Interviewer: The target is Ribonuclease D from Verrucomicrobiota: MSSPVLVRTSDDLAALLGRSDGSDICAIDTEADSLHRYRESLCLVQFSCSGENVLIDPLEIENLAPLGSFLEGRTVWMHGADYDMTMLRRTFGVLPPAVYDTQIGARLLGVRRFGLADLVELYFGVVLSKSSQKADWGKRPLSPKMMEYALNDVHFLLPMGEKISAELQSKGRYEWFLESCEAARIKVLERDETRGDPWRIQGSGRLDRCGLNFLKALWEWRDAEARHGIVRPSWW

The starting design is a 75-residue minibinder: SLEEPYRKLLEMLEDKDQRKRLEGLRPLMDDGASPEEMIETIEELIEMVEYSRDESEELKEKVIKILREMIKMLQ

Predicted starting complex, target first:
Amino acid sequence: MSSPVLVRTSDDLAALLGRSDGSDICAIDTEADSLHRYRESLCLVQFSCSGENVLIDPLEIENLAPLGSFLEGRTVWMHGADYDMTMLRRTFGVLPPAVYDTQIGARLLGVRRFGLADLVELYFGVVLSKSSQKADWGKRPLSPKMMEYALNDVHFLLPMGEKISAELQSKGRYEWFLESCEAARIKVLERDETRGDPWRIQGSGRLDRCGLNFLKALWEWRDAEARHGIVRPSWW
Amino acid sequence: SLEEPYRKLLEMLEDKDQRKRLEGLRPLMDDGASPEEMIETIEELIEMVEYSRDESEELKEKVIKILREMIKMLQ
């Protein structure tokens, strides 16, 4: 019985994560709806684990929290991980304990063309299609073509990570890779810790509790005005 | 502010990797990250564009010019 390629329910998510529980490593890519909002919201997660490549639809899933808990115990491969880590941190409030970036690894090997499509061609001889570059990833339903393109973004990450790791080890650069990945992860955590309070601005660490509370209230008011912009209908 | 050049670049860039790196700048701008951190992100994007096979040299020159203007605004 085939499992769904597109996970849209909490039950299907739980089943996916249950099948994946035996592995300490997975791969993640994300898409956000940046075309139609002033602030990006996570609208697709590409997930690879134990030979499965799956799309997870956070817009449809009632309880996404189990994904955050799953990732928190694991090493996660990504490509260009800063953005994906930012989206995961904003969505779940946590990051995986280790995030390995195929882009960082490729750059430490001296590869000049370190985009995902270029690396996939380099390591596997596969030319990825470019036809969905400006797609509206918040649109539903996802077309079969869009799903194919999204799955390609994660399909190669784990086997690519193996090849990159082996090359880094053979060149004596693997510890540098680990340090660089951890530095990138800490950088996101440091930003997110201060930006977990989005009202904090440069220099606000010198304010007392009353000053910080005022800045927080002002930011929250401005953010609410920006998100809605128009008189809201009656609530409840 | 960086808003106008950011939005112009989003319209100009078609490569998914380049767009994703540019979109990584958005949370930095929104949350007031240090200029140094934003410059690092922009410099990485310049490198990606410079070595891209998928863009014309004319487009590369236009994009890199905007990115360097953004660096100047941060300095």
């Amino acid at each position: 019985m085939s499992s769904p390629v597109l996970v849209r329910t909490s039950d299907d998510l739980a089943a996916l994560l249950g099948r994946s529980d035996g592995s300490d490593i997975c791969a993640i890519d994300t898409e956000a709806d940046s075309l139609h909002r002033y602030r990006e919201s996570l609208c697709l997660v590409q997930f690879s684990c134990s030979g499965e490549n799956v799309l997870i639809d956070p817009l449809e899933i009632e309880n996404l929290a189990p994904l955050g808990s799953f990732l928190e115990g694991r090493t996660v491969w990504m490509h260009g991980a800063d953005y994906d880590m930012t989206m995961l941190r904003r969505t779940f409030g946590v990051l995986p304990p280790a995030v390995y970036d195929t882009q960082i690894g490729a750059r430490l090997l001296g590869v000049r063309r370190f985009g995902l499509a270029d690396l996939v061609e380099l390591y596997f001889g596969v030319v990825l299609s470019k036809s969905s570059q400006k797609a509206d990833w918040g649109k539903r339903p996802l077309s079969p073509k869009m799903m194919e393109y999204a799955l390609n973004d994660v399909h190669f990450l784990l086997p690519m990570g193996e090849k990159i790791s082996a090359e880094l080890q053979s060149k004596g650069r693997y510890e540098w890779f680990l340090e660089s990945c951890e530095a990138a992860r800490i950088k996101v955590l440091e930003r997110d810790e201060t930006r977990g309070d989005p009202w904090r601005i440069q220099g606000s660490g010198r304010l007392d509790r009353c000053g910080l509370n005022f800045l927080k209230a002002l930011w929250e008011w401005r953010d609410a005005e920006a998100r809605h912009g128009i008189v809201r209908p009656s609530w409840w | 502010s960086l808003e106008e050049p950011y939005r112009k670049l989003l319209e100009m860039l078609e490569d998914k990797d380049q767009r994703k790196r540019l979109e990584g700048l958005r949370p930095l701008m929104d949350d007031g990250a240090s200029p140094e951190e934003m410059i690092e992100t922009i410099e990485e994007l310049i490198e990606m564009v410079e070595y891209s096979r998928d863009e014309s040299e004319e487009l590369k020159e236009k994009v890199i010019k905007i990115l360097r203007e953004m660096i100047k605004m941060l300095q």

Where does it sit?

Designer: Its second helix lies by target Asp29, Glu31, Tyr83, Asp84 and Asp153, and its third by target Arg107, Phe114, Lys187 and Arg191. All structures and outcomes here are a model's predictions, plausible but unverified.

Interviewer: Round one is Asp17Ser with Tyr51Ser. Binder Asp17 hydrogen-bonds to target Leu116's backbone, and Tyr51 to target Arg112. Predicted binding: up, down or flat?

Designer: Far down. The pose changes, with Ser17 grazing target Asp82 and Tyr83, and Ser51 finding no lasting partner. Either lost bond could matter.

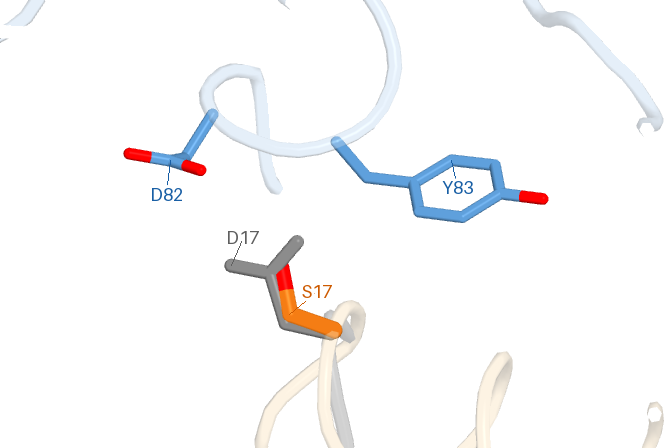
Asp17Ser near target Asp82 and Tyr83, with the old binder overlaid on the new pose; old side chains are gray, new ones orange and target residues blue. Here and below, any dashes link polar atoms that lie close in one sampled model; a bond that most other predictions lack is treated as absent in the text.

Interviewer: What are Glu14Gln, Asp15Ala and Glu23Lys likely to do? Glu14 has a backbone hydrogen bond to target Gln133, which Asp15 grazes, and Glu23 brushes target Glu40 and Tyr83.

Designer: Likely diminish binding greatly. No reliable pose emerges. The binder loses negative charge, but such light contacts don't explain the result.

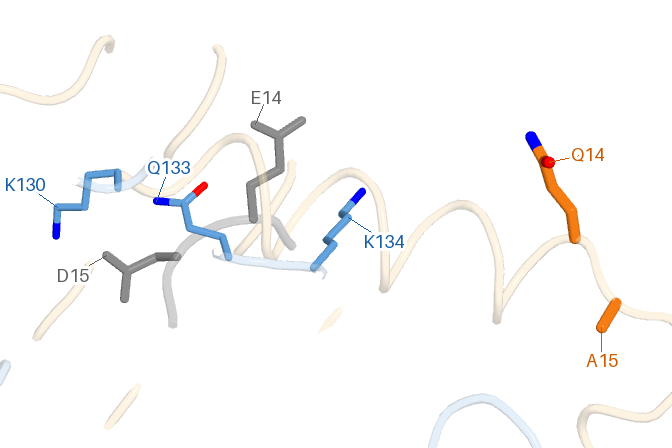
Glu14Gln and Asp15Ala on the earlier pose, by target Lys130, Gln133 and Lys134.

Interviewer: Leu13 grazes target Lys134, Gly24 grazes target Tyr83, and Lys16 salt-bridges target Glu31 and Asp153. Which way does predicted affinity move with Leu13Phe, Lys16Glu and Gly24Tyr?

Designer: Sharply downward, without a convincing pose. I suspect Lys16Glu, which would put an acid among acids, though it isn't tested alone.

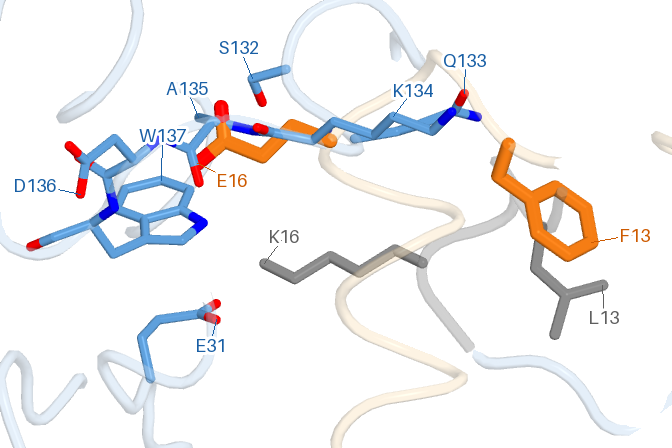
Lys16Glu and Leu13Phe on the earlier pose, by target Glu31 and Ser132 through Trp137.

Interviewer: Lys8 has no lasting target contact, and Arg21 just reaches target Asp82. Is modelled binding worse or better with Lys8Ile and Arg21Gln?

Designer: Better, and both edits enter the parent sequence. Ile8 stays clear of the target, and Gln21 grazes target Gln103. Binder Lys20 trades packing on target Tyr83 for a hydrogen bond to target His79's backbone, while Pro27 settles against Tyr83. The benefit may be indirect.

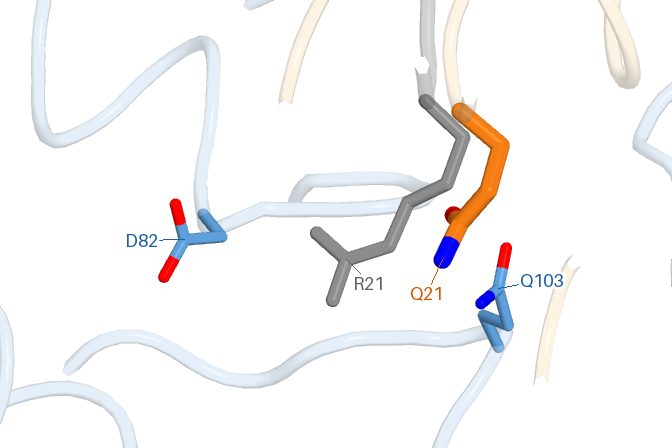
Arg21Gln beside target Asp82 and Gln103.

Interviewer: Glu23 brushes target Tyr83, and Tyr51 bonds to and rests against target Arg112. Explain what Glu23Phe and Tyr51Phe do to predicted binding.

Designer: They impair it severely, leaving the placement uncertain. Phenylalanine lacks tyrosine's hydrogen-bonding hydroxyl, but the new ring at 23 could equally be responsible.

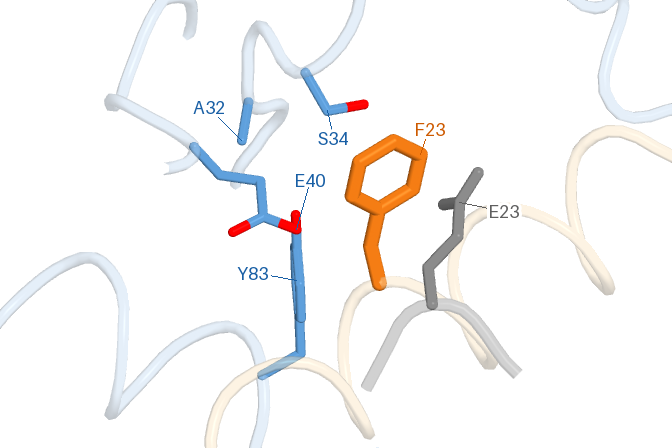
Glu23Phe on the earlier pose, near target Ala32, Ser34, Glu40 and Tyr83.

Interviewer: Glu14 now shares a backbone hydrogen bond with target Ser132, and Glu23 still brushes Tyr83. Expected binding after Glu14Ala and Glu23Leu: up, down or flat?

Designer: Far down, with no dependable pose. Alanine can keep a backbone bond, so the contacts offer little explanation. This repeats round two's loss of both glutamates.

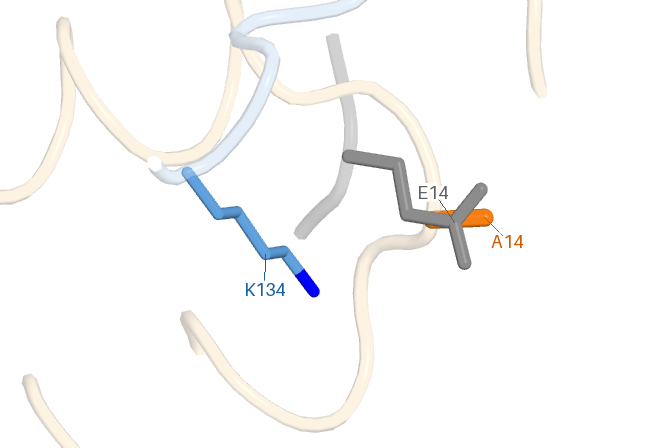
Glu14Ala on the earlier pose, near target Lys134.

Interviewer: Asp15 grazes target Lys130, Arg19 hydrogen-bonds to target Ser132, and Glu37 salt-bridges target Arg191. What are Asp15Leu, Arg19Ala and Glu37Ser likely to do?

Designer: Likely weaken binding drastically. The model can't place the binder reliably. Stripping polar contacts from separate parts of the interface may add up.

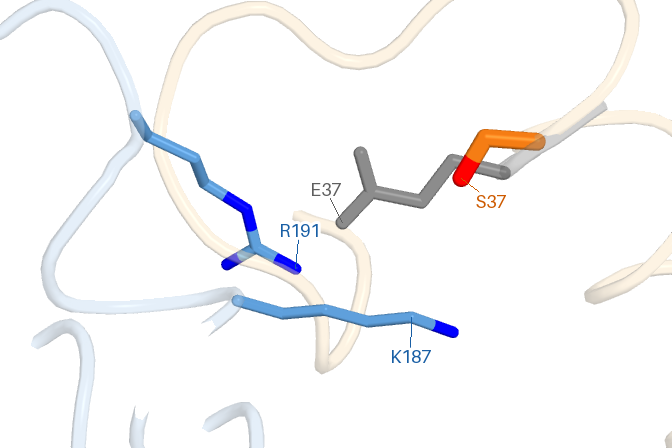
Glu37Ser on the earlier pose, by target Lys187 and Arg191.

Interviewer: Glu11 lightly touches target Lys134, and Glu37 has its bridge to Arg191. Where does computed affinity go with Glu11Arg and Glu37Pro?

Designer: Steeply downward. Arg11 makes a backbone hydrogen bond with Lys134, while Pro37 loses hold of the target. Proline may disturb the third helix, or arginine may suit its positive neighbor poorly.

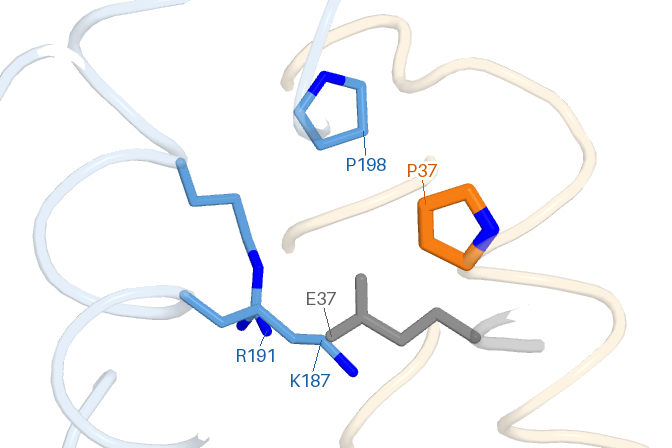
Glu37Pro near target Lys187, Arg191 and Pro198.

Interviewer: Gly24 grazes target Tyr83, and Pro27 lies against Tyr83 and Thr86. Is predicted binding worse or better with Gly24Tyr and Pro27His?

Designer: Better, so both join the parent sequence. Tyr24 covers target Asp82 and Tyr83 and hydrogen-bonds to Arg191. His27 keeps proline's partners and adds hydrogen bonds to target Glu40 and Arg90. The larger side chains probably fill unused space, and both suit a helix better. Evidently Tyr24 can fit, despite round three.

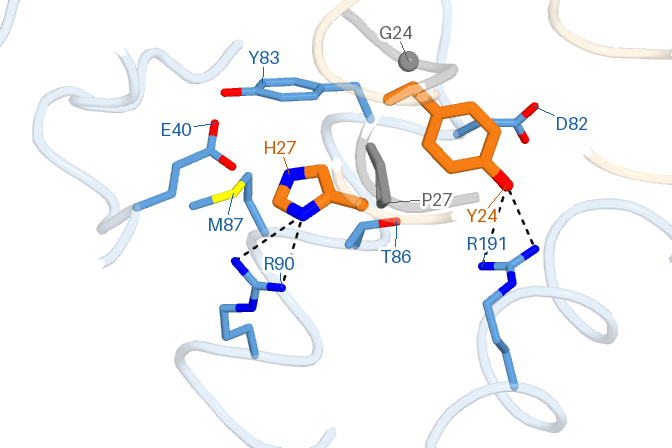
Pro27His and Gly24Tyr among target Glu40, Asp82, Tyr83, Thr86, Arg90 and Arg191.

Interviewer: Asp17 rests on target Gly115 and bonds to Leu116's backbone, while Glu37 pairs with target Arg191. Explain the modelled effect of Asp17Tyr and Glu37Ile.

Designer: They leave binding about unchanged, and the parent sequence stays. Tyr17 lies against target His79 and Leu116. Ile37 loses the bridge, but binder Asp31 takes it up. These new contacts may offset the losses, so neither acid looks indispensable.

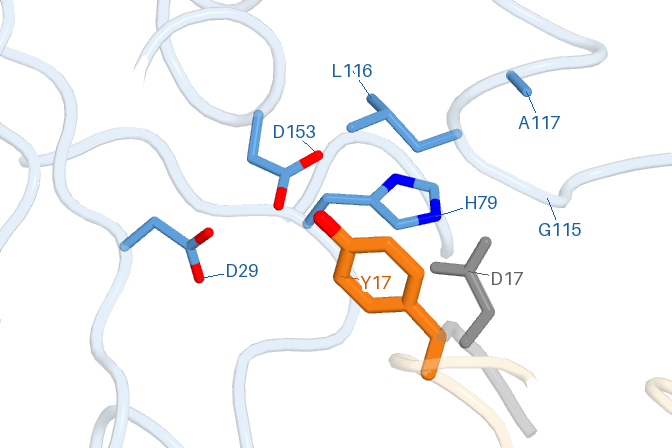
Asp17Tyr near target Asp29, His79, Gly115, Leu116 and Asp153.

Interviewer: Take Asp17 again, with Glu44, which hydrogen-bonds to target Gln103 and salt-bridges Arg107. Predicted binding after Asp17Val and Glu44Asp: up, down or flat?

Designer: Far down, and no pose is trustworthy. Valine offers neither aspartate's hydrogen bond nor tyrosine's reach, and the shorter acid at 44 may sit poorly. I can't separate those effects.

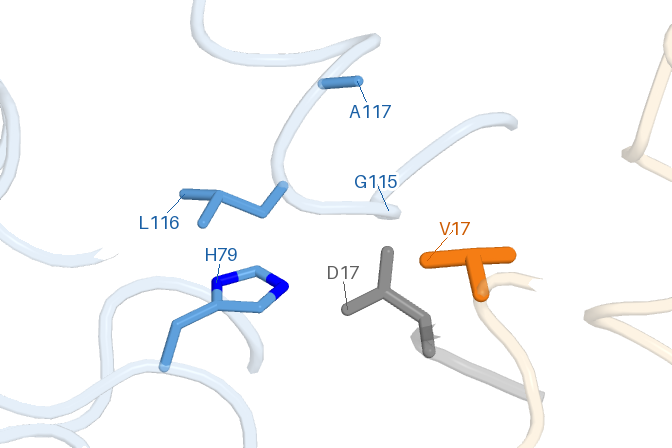
Asp17Val on the earlier pose, by target His79, Gly115, Leu116 and Ala117.

Interviewer: Lys20 salt-bridges target Asp29 and Asp84, bonds to His79's backbone and leans on Tyr83. Glu37 pairs with target Arg191. What are Lys20Tyr and Glu37Gln likely to do?

Designer: Likely diminish binding greatly, with no settled pose. Since Glu37 is replaceable in round ten, suspicion falls on putting a bulky neutral ring into lysine's acidic pocket.

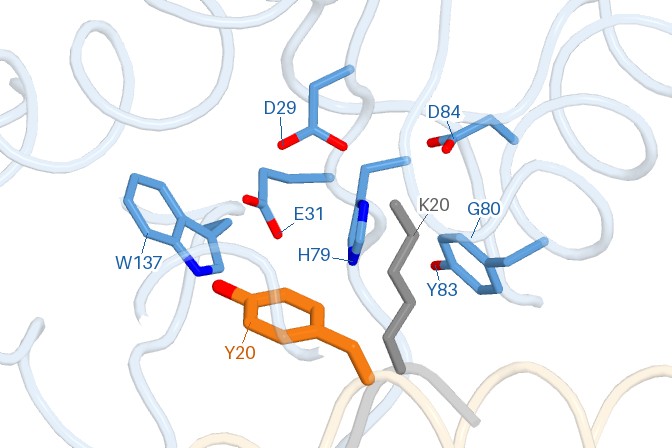
Lys20Tyr on the earlier pose, among target Asp29, Glu31, His79, Tyr83 and Asp84.

Interviewer: Binder Glu23 now bonds to target Ser34, close to the target's Glu40. The binder's own Glu40 bridges target Lys187, and Glu44 holds target Gln103 and Arg107. Which way does predicted affinity move with Glu23Asp, Glu40Asp and Glu44Arg?

Designer: Essentially nowhere, so they aren't kept. Asp23 loses the Ser34 bond and Asp40 its bridge. Arg44 faces the like charge of Arg107 but packs against it and target Phe114, which perhaps compensates.

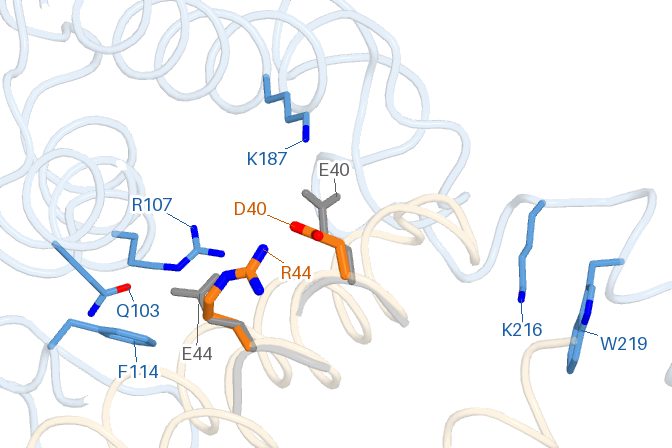
Glu44Arg and Glu40Asp near target Gln103, Arg107, Phe114 and Lys187.

Interviewer: Asp17 has its bond to target Leu116, and Tyr24 contacts target Asp82, Tyr83 and Arg191. Is expected binding worse or better with Asp17Trp and Tyr24Leu?

Designer: Much worse. The pose shifts, Trp17 presses on target His79, Leu116 and Asp153, and binder Lys20 loses its His79 bond. Leu24 packs only against Asp82. Tryptophan may be too large, or the lost Tyr83 packing may matter.

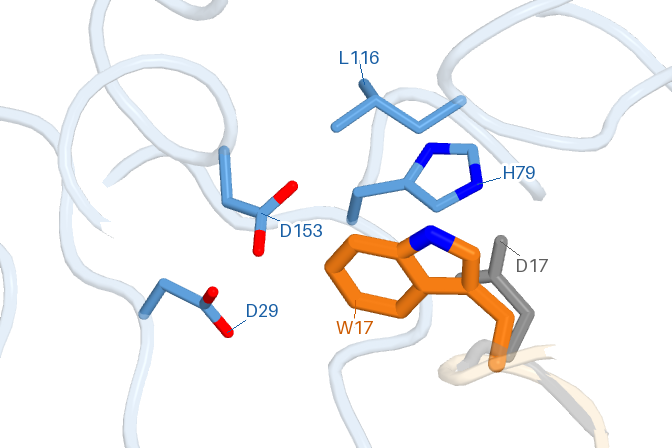
Asp17Trp near target Asp29, His79, Leu116 and Asp153, with the old binder overlaid on the new pose.

Interviewer: Glu23 touches target Ser34 and Tyr83 near Glu40, Tyr24 contacts target Asp82, Tyr83 and Arg191, and Glu44 holds target Gln103 and Arg107. Explain what Glu23Gly, Tyr24Met and Glu44Thr do to computed binding.

Designer: They enhance it, and all enter the parent sequence. Gly23 only skims Tyr83 and removes a likely repulsion from target Glu40. Met24 loses the Arg191 bond but, unlike leucine, keeps both Asp82 and Tyr83. Thr44 hydrogen-bonds to Arg107 and packs against target Phe114. Binder His27 loses its Arg90 bond. No single edit can claim the gain.

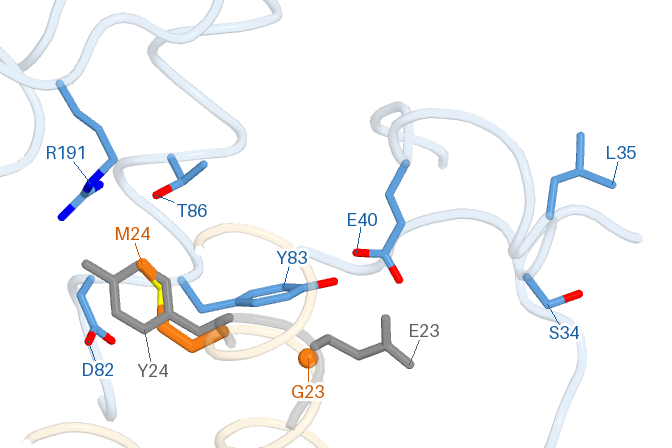
Tyr24Met and Glu23Gly near target Ser34, Glu40, Asp82, Tyr83 and Arg191.

Interviewer: His27 bonds to target Glu40 and nestles against Tyr83, Thr86, Met87 and Arg90. Asp54 bridges target Lys130. Predicted binding after His27Arg and Asp54Lys: up, down or flat?

Designer: Down. Arg27 loses that packing and sits near Arg90, while Lys54 lies against Lys130. Both put positive beside positive, which probably costs affinity.

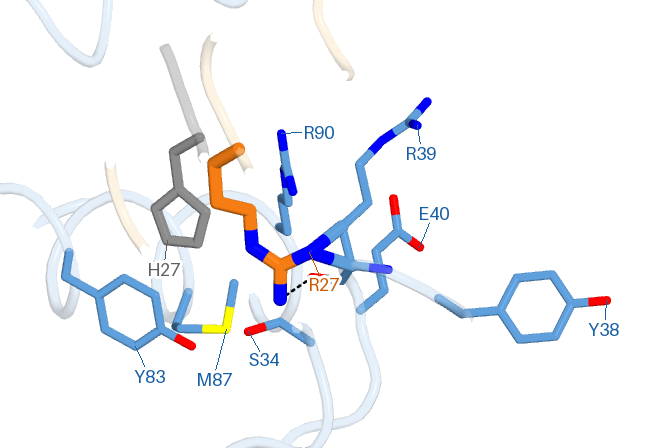
His27Arg near target Tyr38, Arg39, Glu40, Tyr83, Met87 and Arg90.

Interviewer: Which design comes out best?

Designer: Round fifteen's, with a confidently modelled interface and far better predicted binding than the start. It carries Lys8Ile, Arg21Gln, Glu23Gly, Gly24Met, Pro27His and Glu44Thr: SLEEPYRILLEMLEDKDQRKQLGMLRHLMDDGASPEEMIETIETLIEMVEYSRDESEELKEKVIKILREMIKMLQ

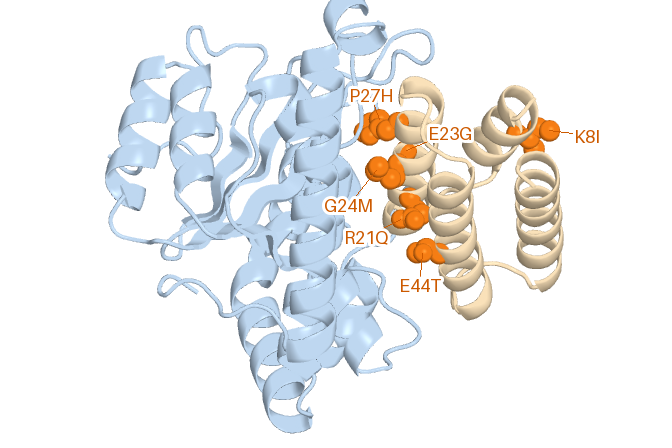
The final complex, with the target pale blue, the binder pale orange and changed side chains as orange spheres.

Interviewer: So what does this target want?

Designer: The predictions favor lysines at binder positions 16 and 20, facing target Asp29, Glu31, Asp84 and Asp153. They favor methionine or tyrosine at 24 and histidine at 27, covering target Tyr83, with glycine acceptable at 23. Position 17 takes aspartate or tyrosine beside target Leu116.

Binder Thr44, Glu47 and Met48 pack around target Phe114, with Tyr51 against Arg112. Acids at 31, 37, 40, 47 and 54 meet the target's arginines and lysines, though some bridges appear expendable.

Since the edits come in groups, the warnings are tentative. Avoid losing either central lysine or Tyr51, large hydrophobic residues at 23, serine, valine or tryptophan at 17, proline at 37, and positive charges at 27 and 54.